A phenylalanine on one helix of the target, an SCP2 domain-containing protein from Saccharomycetales, lay among methionine and valine side chains in a hydrophobic patch beside a short loop. The starting design, an 82-residue minibinder, covered this patch with its first and third helices. Nothing here was measured: every structure and outcome is a computed prediction.

Target sequence: MSFKTTAPLNGLAKALESDKALRSSSIKQADSVIQFVVKNKEGETKAWKLDLKEAGTLKEISEPSDADISIAVKDADLNKLINGKTSAQKLFMSGKLKVKGNVMKAAIVEKILQKAKPPKAKL

Starting binder: SDEEELEERLEEMYYALLAAQQKLEESTSRRERRQIVKDARKEFKRIVSKAPPSHKKRARRYERYVLKALEEYREQVRKRKD

The two are predicted to dock like this:
Amino acid sequence: MSFKTTAPLNGLAKALESDKALRSSSIKQADSVIQFVVKNKEGETKAWKLDLKEAGTLKEISEPSDADISIAVKDADLNKLINGKTSAQKLFMSGKLKVKGNVMKAAIVEKILQKAKPPKAKL
Amino acid sequence: SDEEELEERLEEMYYALLAAQQKLEESTSRRERRQIVKDARKEFKRIVSKAPPSHKKRARRYERYVLKALEEYREQVRKRKD
Repeated sequence: MSFKTTAPLNGLAKALESDKALRSSSIKQADSVIQFVVKNKEGETKAWKLDLKEAGTLKEISEPSDADISIAVKDADLNKLINGKTSAQKLFMSGKLKVKGNVMKAAIVEKILQKAKPPKAKL
Repeated sequence: SDEEELEERLEEMYYALLAAQQKLEESTSRRERRQIVKDARKEFKRIVSKAPPSHKKRARRYERYVLKALEEYREQVRKRKD
């Protein structure tokens, strides 16, 4: 079971937990509860809830619940999005980003997801 | 190329979708929301008619995709405002 996006998403979860400025600005920008279903090339799925309405948290979840925006995407495509190698617009235009909800907010979420950086080793 | 022309039409529909969703967010009545979707549907059809013949099927597939996204958003807005 391999997901390229687990590590960067866990990193973003920790950043949201520890960085009040990031948490507050992300809530202000998105003002939404976003749910992701990420599918790997083996056909396995992993779900995440990004609460940018009140809590400012990102958590892996076992089953979908209420969300303002629901996104279904392949792990490889989400990884490219996080790394800035594609955009929410390009993925949506190619049918690779399945969005229920406000599509403009998917573009806002892109910028927040791009803050999902692995910790850097200092030299 | 026909692929680049298709991409421009898809982009045109993408921005038409964004504009329609914004109008829905600002809407104040069920009748207004119905008209917004009706107008957007006509705009999507107009854009699809400009797609190259070699890619017309892909353009129609995308048309259904953006219309579904728009209608789902209308329902979300209705629930929030009703």

That phenylalanine, target F92, was surrounded by binder Y14, L17, Y62 and Y65. Binder E11 and Y15 hydrogen-bonded to target Q89, and binder Q21 to the target backbone at G101 and V103.

## Step 1: Y65→F and A69→K

With Y65→F and A69→K, the binder was predicted to bind much more weakly, and the start remained the running best. Y65 had rested on target F92 and G95 and hydrogen-bonded to the L97 backbone, while A69 grazed target F92 and V99. The variant could not be placed reliably. The missing hydroxyl or a long, charged lysine beside hydrophobic residues might have been responsible.

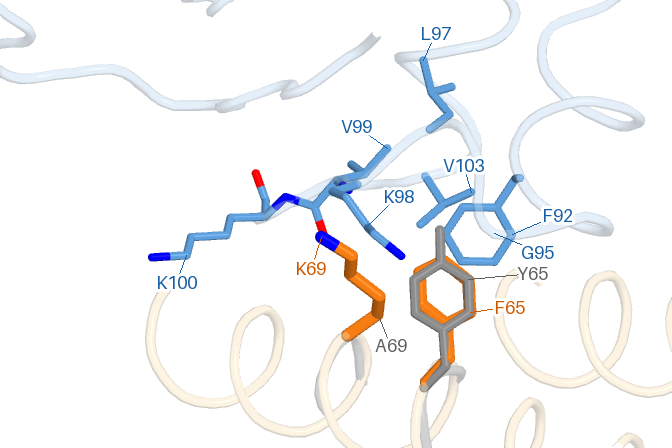
Y65→F and A69→K laid onto the earlier pose near target F92, L97 and V99, with old side chains gray, new ones orange and target residues blue. Here and below, any dashes link polar atoms that lie close in one sampled model; the text goes by what most predictions agree on, which may be fewer bonds.

## Step 2: E11→T and V66→F

The pair E11→T and V66→F was predicted to be deleterious and was dropped. E11 had touched target M93 as well as bonding to Q89, and V66 had only brushed target F92. No dependable pose emerged. Threonine may have been too short to reach, or phenylalanine too bulky to fit.

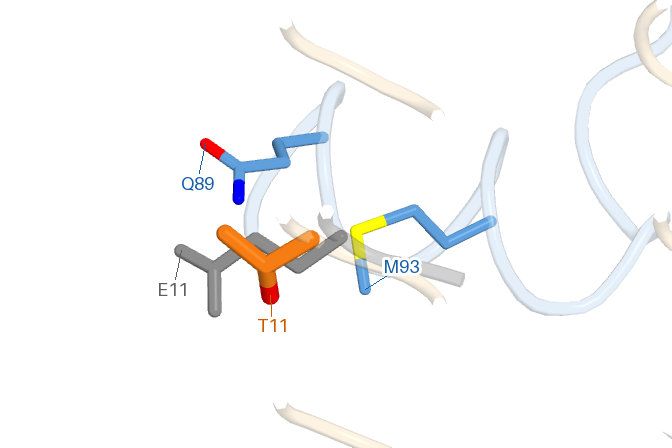
E11→T beside target Q89 and M93.

## Step 3: E11→D and Y65→F

The modelled interaction got much weaker with E11→D and Y65→F, and neither was kept. Aspartate shortened the side chain that had reached target Q89, phenylalanine lacked the hydroxyl directed at target L97, and the binding mode became uncertain. A second large loss involving F65 cast suspicion on it, though it was never tested alone.

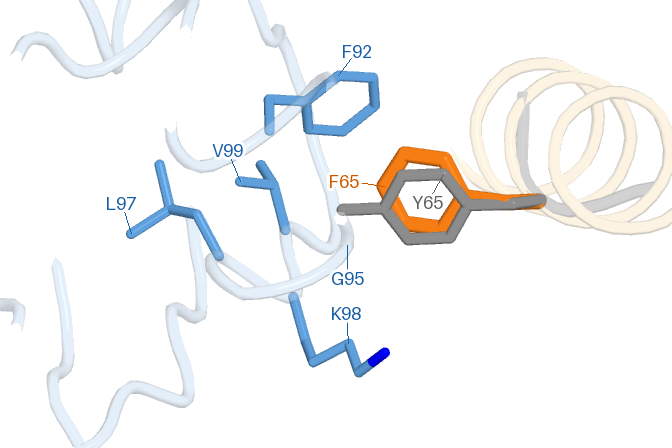
Y65→F laid onto the earlier pose, near target F92, G95 and L97.

## Step 4: E8→A and Y62→F

With E8→A and Y62→F, the design was predicted to bind much more tightly and became the running best. Position 8 made no stable target contact in either form, and F62 lay against target F92 and M93 as the tyrosine had. Removing a hydroxyl may have eased burial against these nonpolar residues, and alanine may have steadied the helix, but the contacts did not settle the cause.

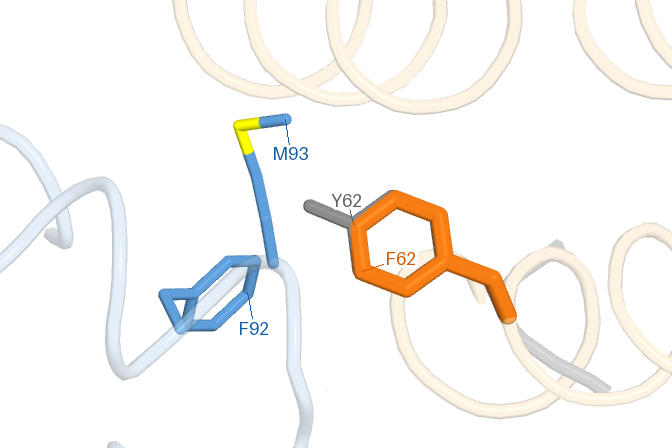
Y62→F against target F92 and M93.

## Step 5: L10→G and Q21→D

Combining L10→G with Q21→D was predicted to be severely damaging, so the running best stood. L10 had scarcely met target M93, whereas Q21 had bonded to the target backbone at G101 and V103. The variant found no convincing placement. Aspartate is shorter than glutamine and lacks its hydrogen-bond donor, and glycine tends to loosen helices, so either could have contributed.

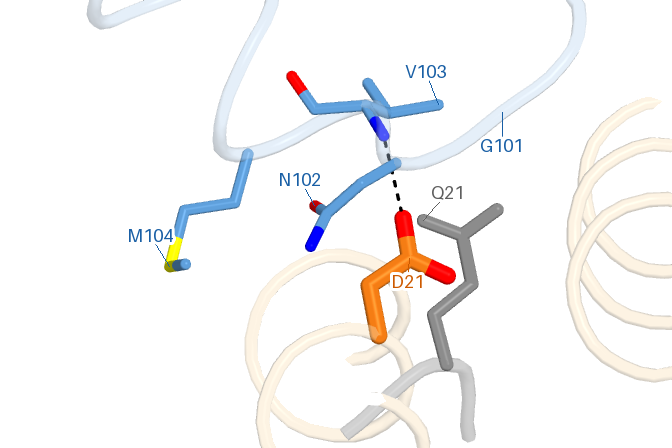
Q21→D beside target G101, N102 and V103.

## Step 6: L18→I and Q21→L

The variant carrying L18→I and Q21→L was predicted to bind far more weakly and was discarded. I18 preserved the contacts with target V103 and M104, L21 lay against the same pair, and binder Q22 newly reached M104. Leucine could not make the glutamine's bonds to the target backbone, however, and the added packing apparently did not compensate.

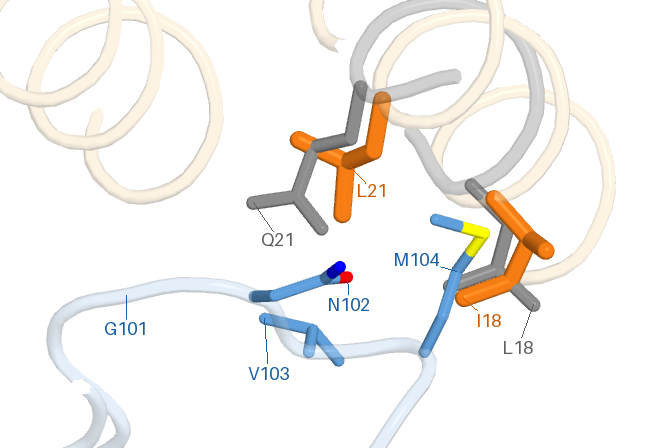
Q21→L and L18→I near target G101, V103 and M104.

## Step 7: A69→T

On its own, A69→T was predicted to be beneficial, and it was carried forward. Alanine had lightly touched target F92, and threonine also brushed V99 and V103. The small branched side chain probably filled a little spare room, although its contacts remained marginal.

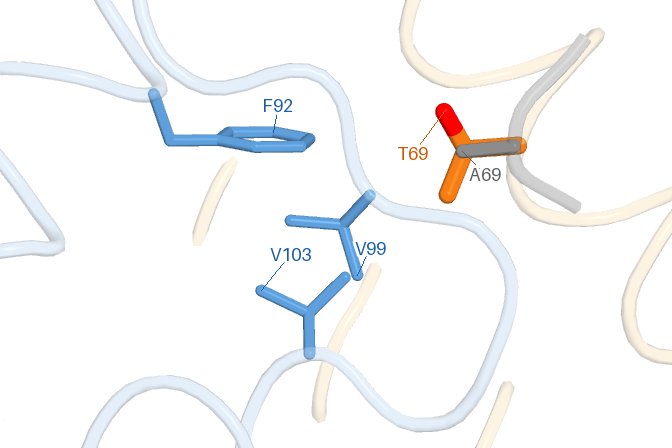
A69→T near target F92, V99 and V103.

## Step 8: Y65→T and E72→F

The modelled interaction got stronger with Y65→T and E72→F, and both entered the running best. T65 stayed against target F92 but gave up the tyrosine's contact with K98 and its bond to the L97 backbone, so that bond was dispensable here. F72 packed against target K100, which glutamate had hardly reached, while binder Q21 lost its packing against target V103. An aromatic ring along the lysine's hydrocarbon stem could explain the gain, but neither substitution was isolated.

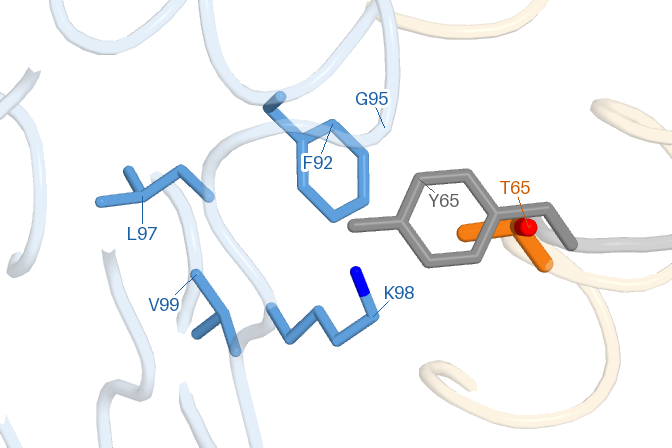
Y65→T near target F92, L97 and K98.

## Step 9: L18→A and F72→E

Together, L18→A and F72→E were predicted to be neutral and were not adopted. A18 kept target M104 but lost V103, and E72 now packed against target K100. Binder Y14 traded target M93 for M104, and binder Y73 lost a hydrogen bond to target N102. Unless opposing effects cancelled, neither large hydrophobic side chain was essential, which argued against crediting step 8 to F72 alone.

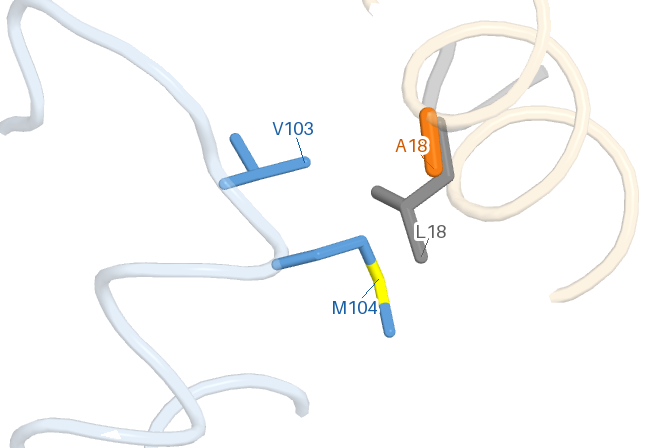
L18→A beside target V103 and M104.

## Step 10: Y14→A

The single substitution Y14→A was predicted to be highly deleterious and was rejected. The tyrosine had spanned target Q89, F92, M93 and V103, and without it the binder had no trustworthy pose. A methyl group presumably left the middle of the patch uncovered.

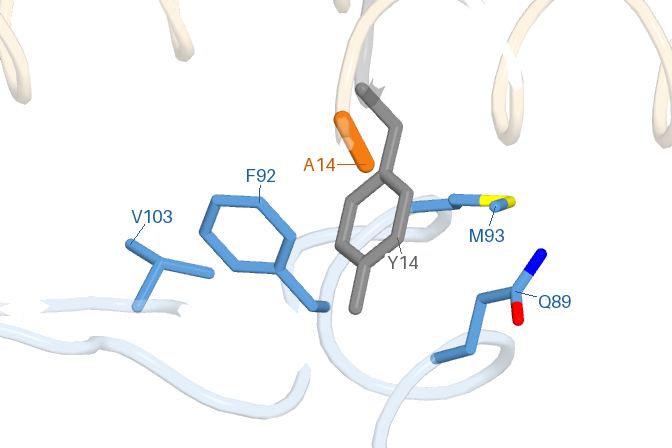
Y14→A facing target Q89, F92, M93 and V103.

## Step 11: L18→H and Q21→L

With L18→H and Q21→L, the binder was predicted to bind more weakly, leaving the running best unchanged. H18 retained target M104 but not V103, and L21 again exchanged backbone hydrogen bonds for packing on those two residues. Binder Y14 also lost target V103, while binder Q22, T69 and F72 gained packing on target M104, V103 and G101, respectively. Every variant lacking Q21 had fared worse, suggesting that its amide mattered, although each carried a second substitution.

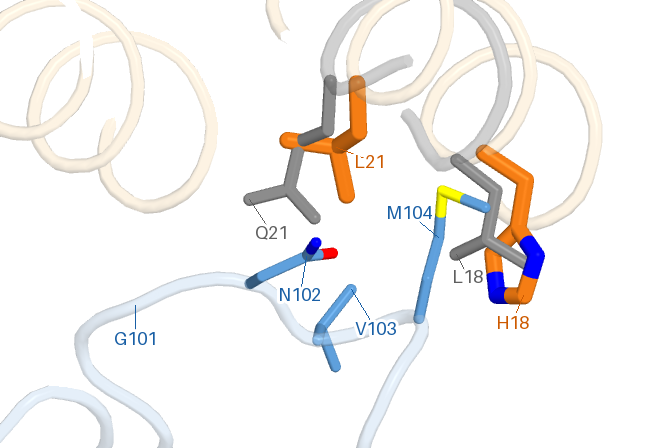
Q21→L and L18→H near target G101, V103 and M104.

## Step 12: T65→M and T69→A

The modelled interaction got weaker after T65→M and T69→A, so both threonines stayed. M65 reached target G95 as well as F92, and binder V66 gained contact with F92, but A69 lost the threonine's light touch on that ring. The decline agreed with the benefit of T69 in step 7, without ruling out a cost from methionine.

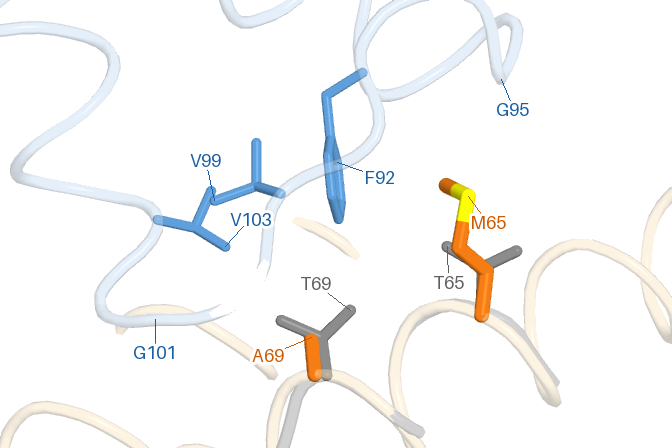
T65→M and T69→A near target F92, G95 and V99.

## Step 13: E11→D and Y73→Q

Pairing E11→D with Y73→Q was predicted to be very damaging, and the pair was set aside. D11 still bonded to target Q89 but no longer touched M93. Y73 had covered target G101 and N102 and hydrogen-bonded to the latter, whereas glutamine merely grazed N102. Lost packing at either end of the interface could have contributed.

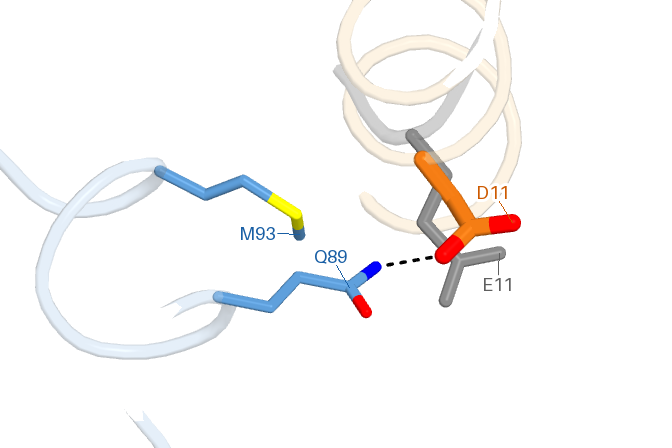
E11→D beside target Q89 and M93.

## Step 14: Y14→E and T65→A

A design with Y14→E and T65→A was predicted to bind much more weakly and went no further. Both original side chains had touched target F92, and the variant's position was unresolved. Given step 10, replacing the central ring with a charge was the likelier cause.

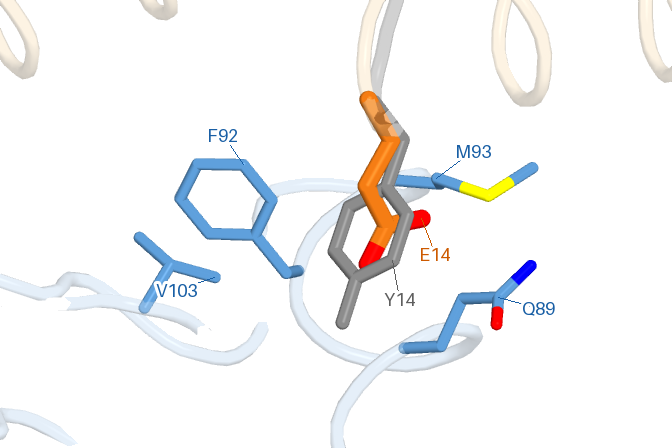
Y14→E laid onto the earlier pose, facing target F92, M93 and V103.

## Step 15: Y14→F and F62→W

The substitutions Y14→F and F62→W were predicted to be strongly deleterious and were not retained. Both new rings touched the same target residues as before, and only binder T65 lost its contact with target F92. The contacts did little to explain so large a drop, which might have reflected tryptophan's bulk or the missing hydroxyl.

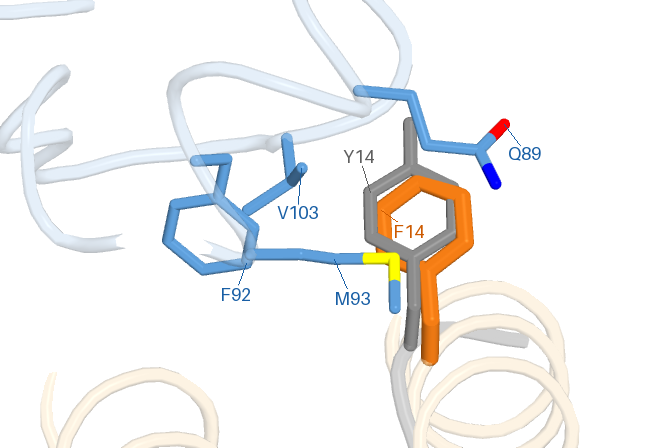
Y14→F facing target Q89, F92, M93 and V103.

## Step 16: F62→L

F62→L was predicted to be tolerated, with no clear gain, so phenylalanine stayed. Leucine kept target M93 but lost F92, which binder V66 now contacted, and binder E11 lost its bond to target Q89. A ring thus seemed optional at position 62, perhaps because its neighbour could compensate.

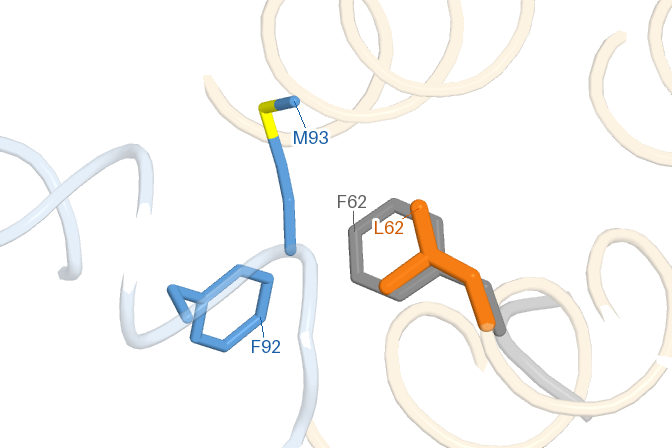
F62→L beside target F92 and M93.

## Step 17: Y15→N

The modelled interaction was essentially unchanged by Y15→N, which was not carried forward. Tyrosine had hydrogen-bonded to target Q89, while asparagine made no lasting target contact. That bond apparently contributed little.

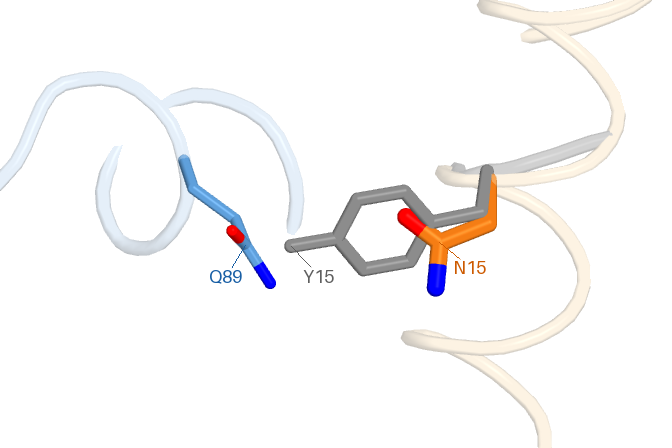
Y15→N near target Q89.

## The resulting design

The best design overall came from step 8 and carried E8→A, Y62→F, Y65→T, A69→T and E72→F. It was predicted to bind much more tightly than the start, with a confidently modelled interface.

Final binder: SDEEELEARLEEMYYALLAAQQKLEESTSRRERRQIVKDARKEFKRIVSKAPPSHKKRARRFERTVLKTLEFYREQVRKRKD

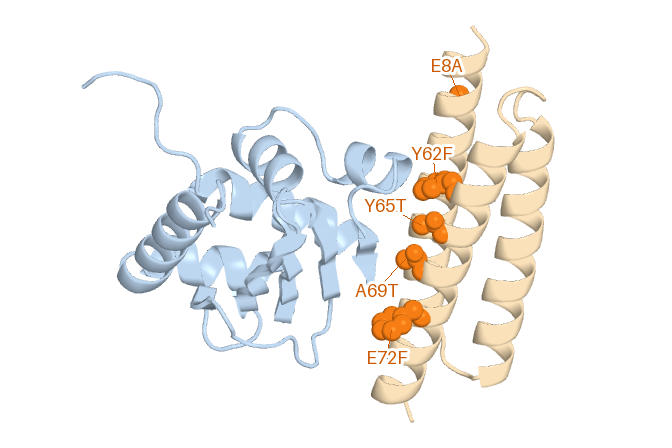
The final complex, with the target pale blue, the binder pale orange and side chains that differ from the start as orange spheres.

The predictions favored a binder that covered target F92, M93 and V103 with nonpolar surface while hydrogen-bonding to the adjoining loop. The clearest requirement was a large ring at binder position 14, where tyrosine did best. Paired substitutions also supported Q21 against the target G101 and V103 backbone and, less firmly, Y73 over target G101 and N102 and E11 beside target Q89 and M93. Near target F92, the preferred binder residues were phenylalanine or leucine at 62 and compact threonines at 65 and 69, with only T69's benefit shown in isolation. Binder positions 15, 18 and 72 appeared more permissive, while L17 and Q76 made contacts but went untested.

The predictions argued against truncating or charging binder position 14, trading the hydrogen bonds of Q21 for hydrophobic packing, and assuming that conservative swaps are safe: combinations containing D11, F65, or F14 with W62 all fared far worse.